The target is a PadR-like family transcriptional regulator from Sphingomonadales.

Target sequence (residues cited without a prefix): MRKARAPSKATRSALISLLNASEGKYGYEIMREAGIGPGTLYPMLARLEDQEILVSRWQEASVEGRPPRHIYELTKTGRIFAQSLVDATHLAPAPQLKPKSA

Starting antibody Fv (heavy chain H: and light chain L:, each numbered sequentially): VH: QVQLQESGPGLVKPSQTLSLTCSFSGFSLSTDDQELGWIRQPSGKGLEWLAHIFEAEMIDYNPSLKSRLTISKDTSKNQVSLKITSVTAADTAVYFCAHAEGADFIAFYWGQGTLVTVSS VL: DIQMTQSTSSLSASVGDRVTITCRASQSVGNYLNWYQQKPGKAVKLLIYYSSKLSSGVPSRFSGSGSGTDYTLTISSLQQEDFATYFCQQGYYAPLTFGQGTKLEIK

Modelled complex:
């Protein structure tokens, strides 16, 4: 029988990234802010969704002809959990990378 | 709208380095949520993912080929490149580039593909 | 690696038929499952993403369903332009993997 483990550094960083969003984030933003790669990210997001820590939705692009985005948001339970990690730890957010602008 | 075009050498000899370029139109690589990848298809076979690049530091390679692959972006040229070192006949395939924008490993747009043959 | 299996490599059908193509993953892929259409000389086209979502510009006769390990692409009334090869692909984790393809042929 598997028991839930304490969250990894990658999981904590992703949850902290999501805690700072009012409307959710898509995977690219989470990867950048948490400093993790896609091979680690998407299995982690699926697990967190199965645990009801986050939910997801598809958002149509604001520019016609561009692909939609898969948006991830913390649930109420997820926000409480993520906030408890911030309160209990000295974990600093990953260094912010400025998005390239056109 | 969004269009991708692969270019490559057509013919490469065994043990040499294969270099491919994907050129884009309908969007700019200067936006930071563009993800680009390379997929290949050997004759009569299925599709094989090679690599994705999000930014220079955010690259994911197929582990079975990782030691031979290098993917890079050139935003000033609106291009993505792939190099494969030490090629063999097993690297003979049609090579496709593909594009997504903030979506989970979903190739929304593909180029037509370019055939590369590895032969003496 | 997650192996994707399309048990049927070739399928014959007539215009107007309902066609289903199946795809099985060696482990759950959490609806991170996409379907592509390939025709000779043309760019590959995304049909369905995230198991069941229809890509922009794809006719409504195409639909996707399934969850976990088992997924299906359905064409409700086959048209002349639908004769092609169809691939499933998982986007759950690297390496990204494709099914072997199902070639849909006339008659």
């Amino acid at each position: 029988m598997r028991k839930a483990r304490a969250p990894s550094k990658a999981t904590r960083s992703a949850l902290i990234s999501l805690l700072n969003a009012s409307e959710g984030k898509y995977g690219y933003e989470i990867m950048r802010e948490a400093g993790i790669g896609p091979g680690t990210l998407y299995p982690m997001l699926a697990r967190l969704e199965d645990q009801e820590i986050l939910v997801s939705r598809w958002q149509e692009a604001s520019v016609e002809g561009r692909p939609p985005r898969h948006i991830y948001e913390l649930t109420k339970t997820g926000r409480i959990f993520a906030q408890s990690l911030v309160d209990a730890t000295h974990l600093a957010p990953a260094p912010q990378l400025k998005p390239k602008s056109a | 709208q969004v269009q991708l075009q692969e270019s490559g050498p057509g013919l490469v000899k065994p043990s040499q380095t294969l270099s491919l370029t994907c050129s884009f139109s309908g969007f700019s690589l200067s936006t930071d949520d563009q993800e680009l990848g390379w997929i290949r298809q050997p004759s009569g076979k299925g599709l094989e993912w090679l690599a994705h690049i999000f930014e220079a530091e955010m690259i994911d390679y197929n582990p079975s080929l990782k030691s031979r692959l290098t993917i890079s972006k050139d935003t000033s040229k609106n291009q993505v490149s792939l190099k494969i070192t030490s090629v063999t006949a097993a690297d003979t395939a049609v090579y496709f580039c593909a594009h997504a924008e903030g979506a989970d490993f979903i190739a929304f747009y593909w180029g037509q593909g370019t055939l590369v043959t590895v032969s003496s | 690696d997650i192996q994707m299996t399309q048990s049927t490599s070739s399928l014959s059908a007539s215009v107007g038929d309902r066609v289903t193509i199946t795809c099985r993953a060696s482990q759950s892929v959490g609806n991170y499952l996409n379907w592509y259409q390939q025709k000779p000389g043309k760019a590959v086209k995304l049909l369905i993403y995230y198991s069941s979502k229809l890509s922009s510009g794809v006719p409504s006769r195409f639909s996707g369903s399934g969850s976990g390990t088992d997924y299906t692409l359905t064409i409700s009334s086959l048209q002349q332009e639908d004769f092609a090869t169809y691939f499933c692909q998982q986007g759950y984790y690297a390496p990204l993997t494709f099914g072997q393809g199902t070639k849909l042929e006339i008659k």

All structures and binding changes here come from a model's prediction of each variant's interface, not from measurement.

Trial 1. In the starting design, L:Tyr50 packs against target Trp58 and His70, and L:Tyr92 against Pro43 and Ala46. What does L:p.Tyr50Gln + L:p.Tyr92Trp do?

Result: Predicted binding is greatly reduced, and the starting design remains the current lead. The model cannot place this variant reliably. Losing the ring beside Trp58 or crowding the target helix with tryptophan could each be responsible.

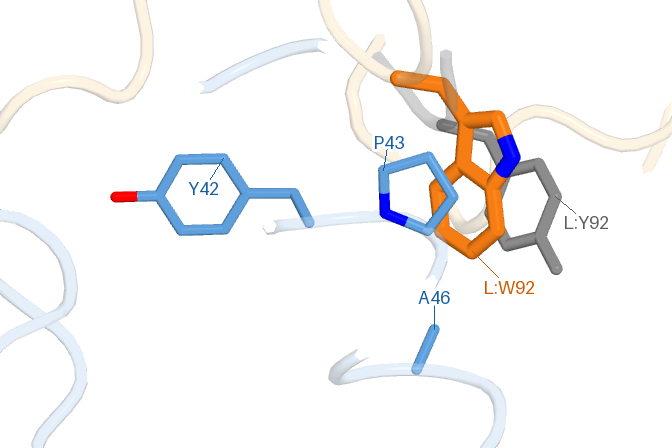
L:p.Tyr92Trp, old side chain gray and new orange, with target Tyr42, Pro43 and Ala46 in blue. Each close-up shows one of several predicted models, with close polar atoms joined by dashes; the text follows the consensus of the predictions, so the two can differ.

Trial 2. H:Asp32 in CDR-H1 has no stable target contact, while L:Tyr93 in CDR-L3 rests on Pro43. How does H:p.Asp32Pro + L:p.Tyr93Ser fare?

Result: Predicted binding is essentially unchanged, and neither mutation is kept. The proline grazes Tyr28 and Arg32, the serine grazes Gly39, and CDR-H3 loses some packing on His70 and Tyr42. The L:Tyr93 ring appears dispensable here.

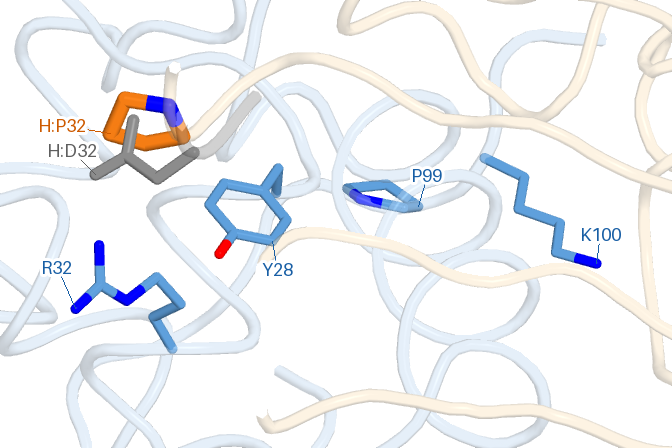
H:p.Asp32Pro with target Tyr28 and Arg32.

Trial 3. H:Asp33 packs against and hydrogen-bonds to Tyr26, and forms a salt bridge with Arg69. L:Tyr32 in CDR-L1 hydrogen-bonds to Tyr72. What follows from H:p.Asp33Thr + L:p.Tyr32Ser?

Result: The variant comes out about level in the prediction, so the current lead stays. Neither new residue holds a contact with the target. The lost bonds may have been worth little, since exposed polar groups can bond to water instead.

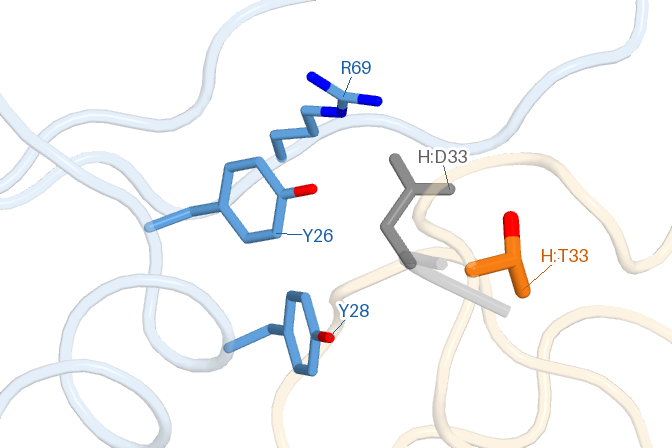
H:p.Asp33Thr with target Tyr26, Tyr28 and Arg69.

Trial 4. H:Tyr109 in CDR-H3 hydrogen-bonds to the backbone of Gly65, in a target loop, while H:Asp32 has no regular partner. What is the effect of H:p.Asp32Met + H:p.Tyr109Gln?

Result: The pair is expected to hurt badly and is dropped. No dependable binding arrangement emerges. Because H:32 tolerates proline, suspicion falls more on the glutamine, which may be too short to reach Gly65.

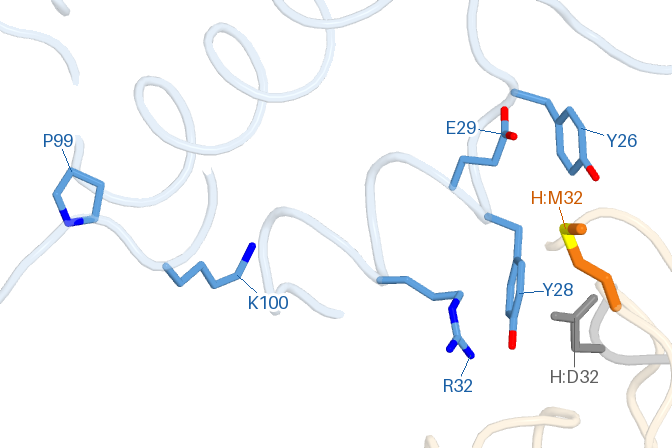
H:p.Asp32Met with target Tyr26, Tyr28, Glu29 and Arg32.

Trial 5. With H:Asp32 still unengaged and L:Tyr92 lying on the helix residues Pro43 and Ala46, how does H:p.Asp32Gly + L:p.Tyr92Phe compare?

Result: The modelled interface improves, and this becomes the current lead. L:Phe92 keeps both contacts and adds Tyr42, while H:Gly32 brushes Tyr28. In CDR-H3, H:Gly102 gains a backbone hydrogen bond with Tyr28 and H:Ala103 meets Met31, though H:Asp104 leaves His70. Removing the hydroxyl plausibly suits the nonpolar helix face, but the glycine may also contribute.

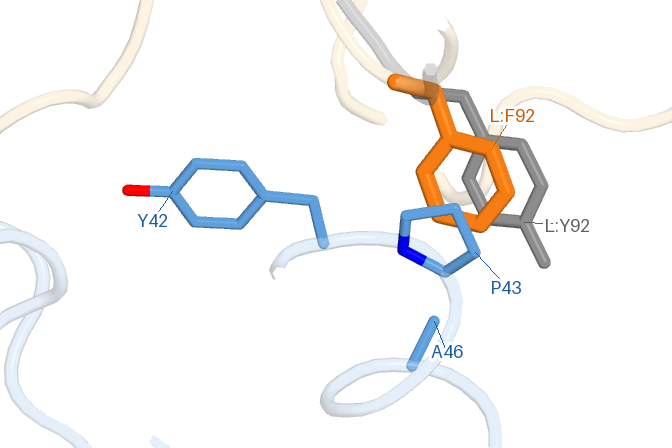
L:p.Tyr92Phe with target Tyr42, Pro43 and Ala46.

Trial 6. In CDR-H3, H:Gly102 bonds backbone to backbone with Tyr28, and H:Phe108 covers Pro67 and Pro68. What happens with H:p.Gly102Lys + H:p.Phe108Tyr?

Result: This variant is expected to be a weaker binder and is set aside. H:Lys102 makes a backbone hydrogen bond to Tyr42 but lies against Arg69, bringing like charges together. H:Tyr108 retains only Pro67, and H:Asp33 loses Tyr26. Charge repulsion is a likely cause, though it is not tested alone.

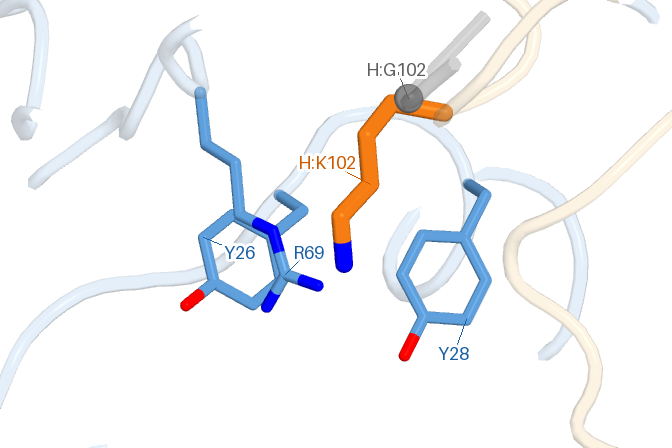
H:p.Gly102Lys with target Tyr26, Tyr28 and Arg69.

Trial 7. H:Met58 in CDR-H2 lies across Tyr28, Met31 and Arg32 on a target helix, and H:Gly102 bonds to the Tyr28 backbone. Where does H:p.Met58Glu + H:p.Gly102Met land?

Result: It comes out far behind in the prediction, with no trustworthy placement, and is discarded. Glutamate may put a charge where nonpolar packing is needed, or methionine may disturb the close approach of CDR-H3.

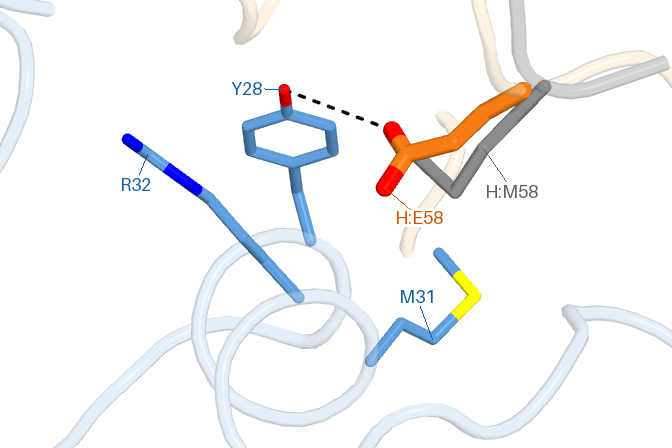
H:p.Met58Glu with target Tyr28, Met31 and Arg32.

Trial 8. L:Tyr32 touches Tyr42 and hydrogen-bonds to Tyr72, L:Gly91 just reaches Tyr42, and L:Tyr93 sits on Pro43. What does L:p.Tyr32Val + L:p.Gly91His + L:p.Tyr93Ala change?

Result: Predicted binding is reduced, and the current lead holds. The new residues only skim the target, while L:Phe92 loses Tyr42 and H:Phe105 loses Pro38. Since serine is tolerated at L:32 and L:93 in earlier trials, the histidine or the loss of both rings together may be the problem.

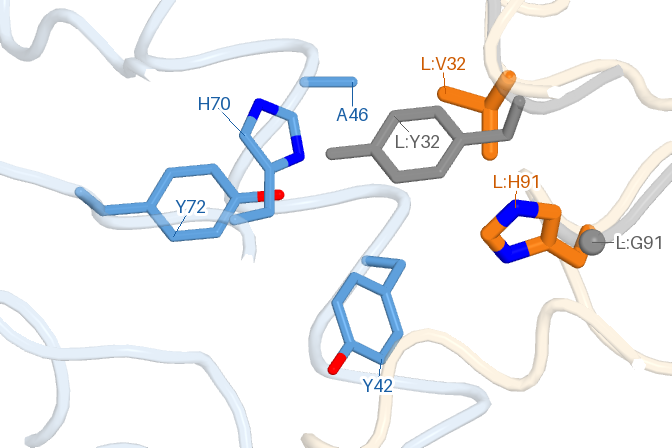
L:p.Tyr32Val + L:p.Gly91His with target Tyr42, Ala46, His70 and Tyr72.

Trial 9. H:Ala56 in CDR-H2 makes no lasting contact, and L:Tyr50 in CDR-L2 lies against Trp58 and His70. How does the interface respond to H:p.Ala56Tyr + L:p.Tyr50Leu?

Result: The modelled interface deteriorates sharply, and neither mutation is retained. The complex is too uncertain to assign contacts. Together with trial 1, this suggests that these target strand residues favor a flat aromatic partner, although added bulk at H:56 could also matter.

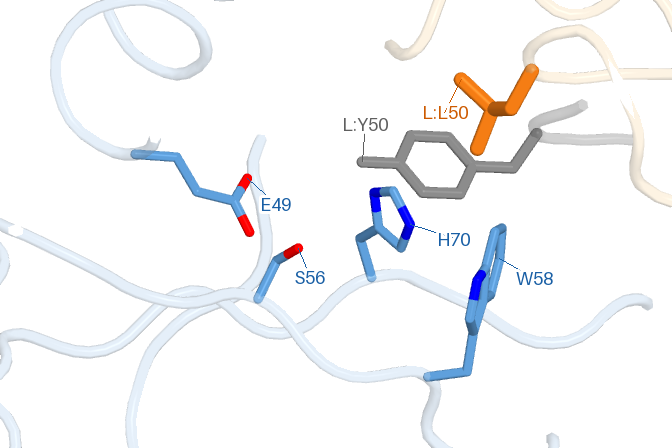
L:p.Tyr50Leu with target Glu49, Ser56, Trp58 and His70.

Trial 10. H:Asp33 engages Tyr26, Tyr28 and Arg69, H:Tyr109 bonds to Gly65, and L:Phe92 covers Tyr42, Pro43 and Ala46. What comes of H:p.Asp33Glu + H:p.Tyr109Arg + L:p.Phe92Arg?

Result: The combination is expected to hurt and is not kept. H:Glu33 preserves the Arg69 salt bridge, and L:Arg92 forms one with Asp50 but packs only against Ala46. H:Arg109 disengages, the binder shifts, and hydrogen bonds to Tyr28 disappear. The new charge pair apparently cannot offset these losses.

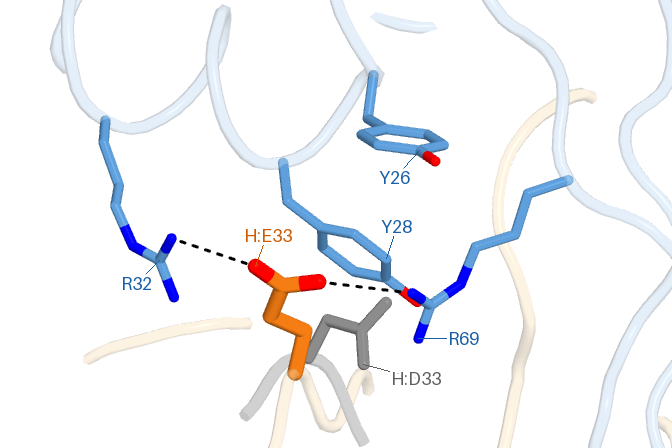
H:p.Asp33Glu with target Tyr26, Tyr28, Arg32 and Arg69.

Trial 11. H:Gly32 lightly touches Tyr28, L:Ser52 in CDR-L2 has no consistent contact, and L:Phe92 rests on Tyr42, Pro43 and Ala46. How does H:p.Gly32Asp + L:p.Ser52Thr + L:p.Phe92Leu fare?

Result: It comes out ahead in the prediction and becomes the current lead. H:Asp32 now packs against Tyr28, makes a backbone hydrogen bond to it and pairs with Arg32, while H:Gly102 loses its Tyr28 bond. L:Leu92 keeps the helix contacts, and L:Thr52 remains unengaged. Only L:52 and L:92 now differ from the start, which suggests that compact, nonpolar leucine suits the helix.

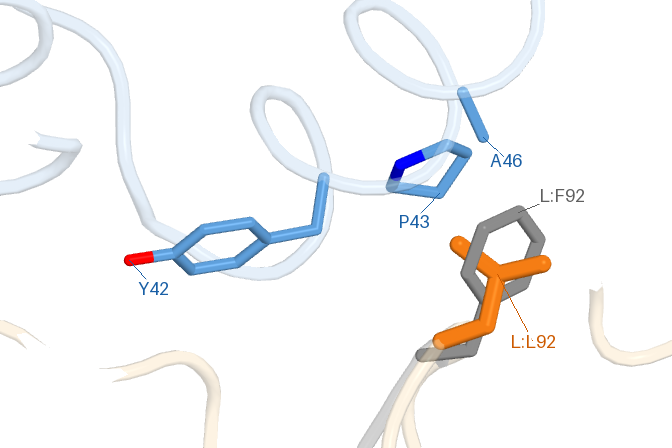
L:p.Phe92Leu with target Tyr42, Pro43 and Ala46.

Trial 12. H:Phe108 contacts Pro67 and Pro68, L:Tyr50 contacts Trp58 and His70, and L:Tyr93 contacts Pro43. What is the effect of H:p.Phe108Met + L:p.Tyr50Ile + L:p.Tyr93Phe?

Result: Predicted binding is severely reduced, leaving the current lead in place. As with the earlier replacements of L:Tyr50, the model finds no convincing complex. Hydrophobicity alone seems insufficient there, though removing the ring from the target prolines may add to the damage.

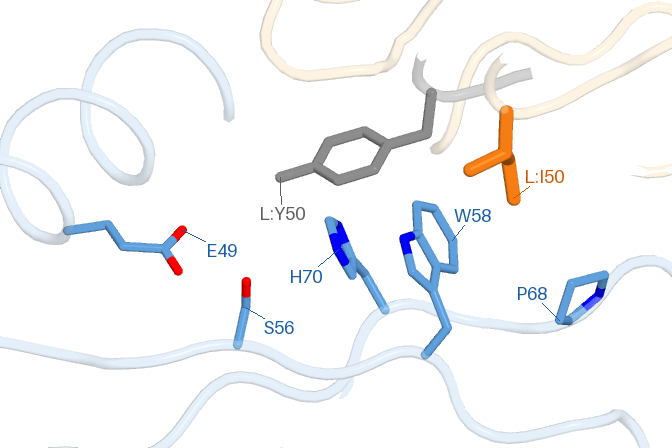
L:p.Tyr50Ile with target Trp58, Pro68 and His70.

Trial 13. H:Phe54 in CDR-H2 nestles among Tyr28, Met31 and Pro38, and L:Leu92 meets Tyr42, Pro43 and Ala46. What happens with H:p.Phe54Trp + L:p.Leu92Phe?

Result: The variant comes out behind in the prediction and is dropped. H:Trp54 keeps Tyr28 and Met31 but loses Pro38, whereas L:Phe92 has the same partners as leucine. Either larger side chain may fit less well, but only the tryptophan shows a lost contact.

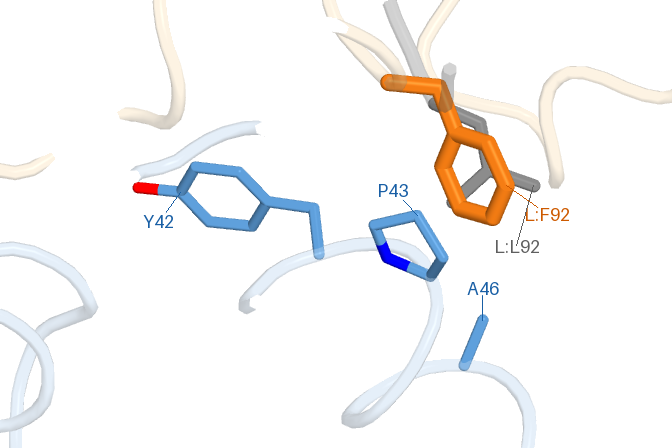
L:p.Leu92Phe with target Tyr42, Pro43 and Ala46.

Trial 14. H:Asp60 in CDR-H2 touches Pro38, H:Asp104 touches Tyr42, Trp58 and His70, and framework residue L:Tyr49 leans on Trp58 and Pro68. Where does H:p.Asp60Met + H:p.Asp104Leu + L:p.Tyr49Val land?

Result: The modelled interface deteriorates, so the current lead stays. H:Met60 reaches Pro38 and Gly39, and H:Leu104 reaches Trp58 and Pro67, but L:Val49 hardly meets Trp58. H:Ile106 loses Trp58 and H:Phe108 loses both prolines. The new nonpolar contacts seem to come at the expense of established ones.

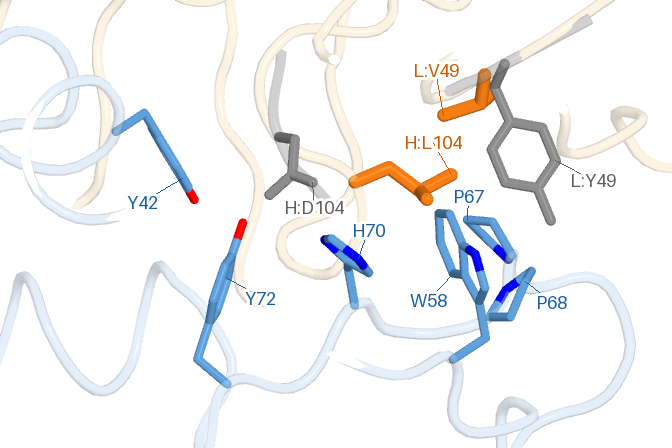
H:p.Asp104Leu + L:p.Tyr49Val with target Tyr42, Trp58, Pro67, Pro68 and His70.

Trial 15. H:Gly102 now only grazes Tyr26, while H:Asp104 sits against Tyr42, Trp58 and His70. What does H:p.Gly102Glu + H:p.Asp104Trp do?

Result: Predicted binding is about unchanged, and the pair is not adopted. H:Glu102 lies against Tyr26 and Arg69 and hydrogen-bonds to the Gly27 backbone. H:Trp104 covers Pro38 and Tyr42, while H:Phe54 and H:Phe105 lose Pro38, so gains and losses may cancel. H:102 can evidently take a side chain, and an acid probably suits Arg69 better than lysine does.

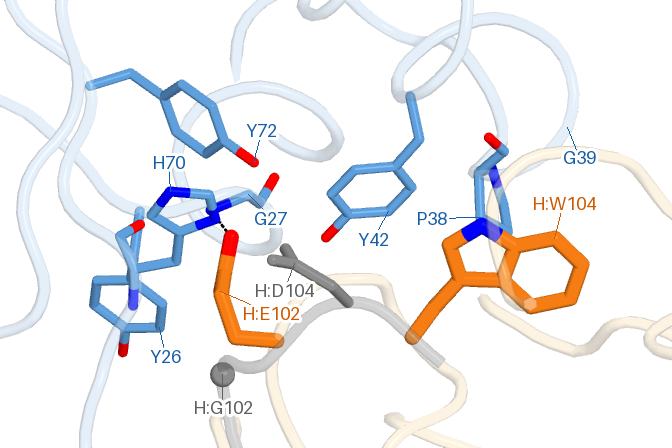
H:p.Gly102Glu + H:p.Asp104Trp with target Tyr26, Gly27, Pro38 and Tyr42.

Trial 16. H:Glu55 in CDR-H2 packs against and hydrogen-bonds to Tyr28, and L:Leu92 covers Tyr42, Pro43 and Ala46. How does H:p.Glu55Met + L:p.Leu92Tyr compare?

Result: It is expected to be a much weaker binder and is discarded. H:Met55 touches Tyr28, Glu29 and Arg32 but lacks the hydrogen bond. L:Tyr92 misses Ala46, L:Tyr93 trades Pro43 for Gly39, and H:Asp33 loses Tyr26. Removing an acid near Arg32 and restoring a bulky polar ring on the helix may both contribute.

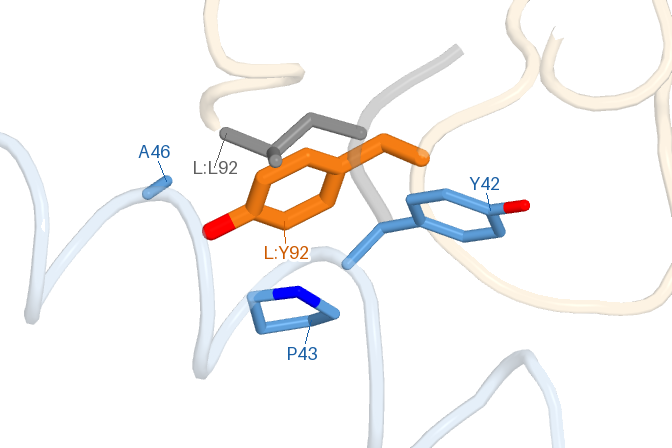
L:p.Leu92Tyr with target Tyr42, Pro43 and Ala46.

Trial 17. H:Gln34 in CDR-H1 has no persistent contact, and H:Phe108 rests on Pro67 and Pro68. What follows from H:p.Gln34Ser + H:p.Phe108Tyr?

Result: Predicted binding is improved, making this the current lead. H:Tyr108 keeps both prolines, and H:Ser34 brushes Tyr28 and Arg66. H:Asp32 gains a salt bridge with Arg66, H:Asp33 switches from Arg69 to Arg32, and H:Gly102 regains its backbone bond with Tyr28. The smaller serine may let CDR-H1 settle differently. H:Tyr108 also appears in the losing trial 6, so its own contribution is unclear.

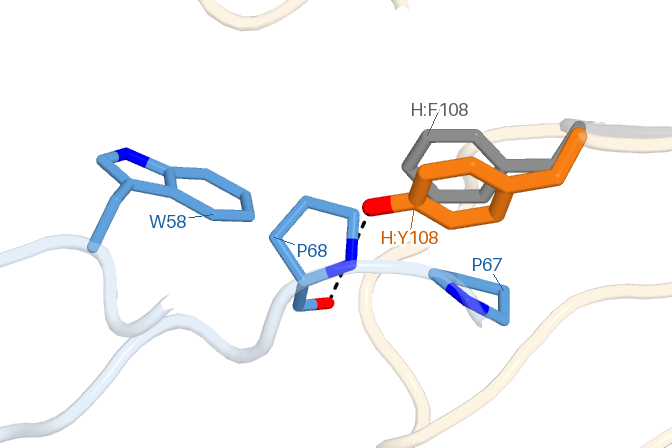
H:p.Phe108Tyr with target Trp58, Pro67 and Pro68.

Trial 18. In CDR-H3, H:Ile106 presses on Trp58, while H:Tyr109 bonds to the Gly65 backbone and touches Pro67. What comes of H:p.Ile106Met + H:p.Tyr109Asn?

Result: The modelled interface deteriorates greatly, and neither mutation is kept. Both positions lose their hold on the target. The binder shifts, gaining CDR-H2 contacts with Gly37, Pro38 and Gly39 while CDR-H1 loses bonds to Arg66 and Tyr26. One or both original residues probably help fix its orientation.

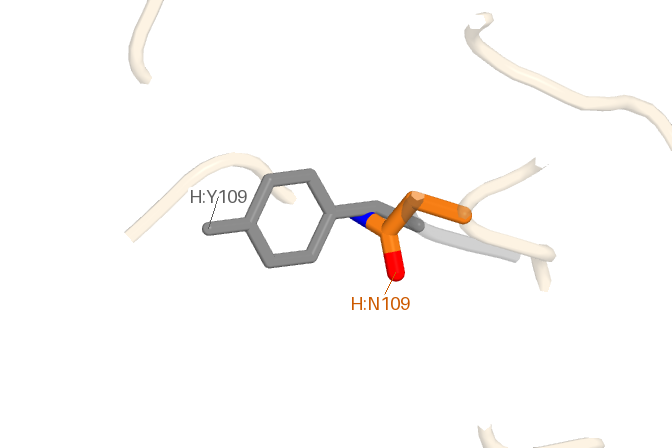
H:p.Tyr109Asn, with the old binder overlaid on the new pose and no target residue near enough to draw.

The best design overall is that of trial 17, which comes out far ahead of the start in the prediction. It carries H:p.Gln34Ser + H:p.Phe108Tyr + L:p.Ser52Thr + L:p.Tyr92Leu, and its interface is modelled with confidence.

Final sequence: VH: QVQLQESGPGLVKPSQTLSLTCSFSGFSLSTDDSELGWIRQPSGKGLEWLAHIFEAEMIDYNPSLKSRLTISKDTSKNQVSLKITSVTAADTAVYFCAHAEGADFIAYYWGQGTLVTVSS VL: DIQMTQSTSSLSASVGDRVTITCRASQSVGNYLNWYQQKPGKAVKLLIYYSTKLSSGVPSRFSGSGSGTDYTLTISSLQQEDFATYFCQQGLYAPLTFGQGTKLEIK

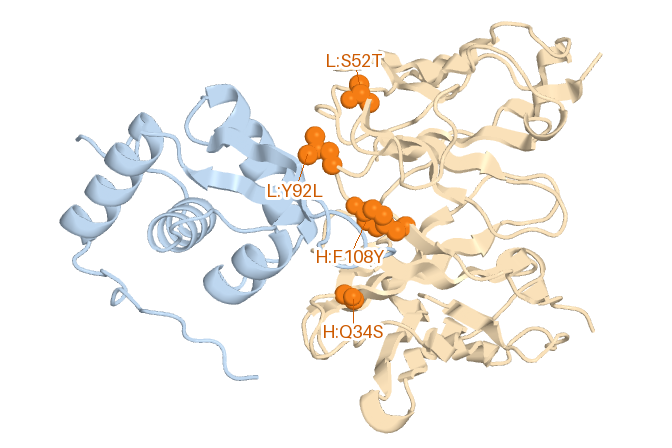
The final complex, target pale blue and binder pale orange, with side chains that differ from the start as orange spheres.

For this target, the predictions favor aromatic and nonpolar packing around Trp58, His70, Pro67 and Pro68, supplied by L:Tyr49, L:Tyr50, H:Ile106 and a ring at H:108, with H:Tyr109 reaching the Gly65 backbone. Every variant replacing L:Tyr50 or H:Tyr109 comes out behind, although always alongside other mutations. On the helix bearing Tyr42 and Pro43, the preference is for a nonpolar residue at L:92, with leucine in the best designs.

Around Tyr28, Met31 and Pro38, the predictions favor hydrophobic H:Phe54, H:Met58 and H:Phe105, and a CDR-H3 backbone that approaches closely. Acids at H:32, H:33, H:55 and H:101 complement Arg32, Arg66 and Arg69, perhaps aided by a small residue at H:34. Positions H:32, H:33, H:104, L:32 and L:93 tolerate some substitution. The changes to avoid, as far as these combined mutations show, are a positive charge at H:102, a charge at H:58, loss of the acid at H:55, extra bulk at H:54 or L:92, and aliphatic or small polar replacements for the tyrosines facing Trp58.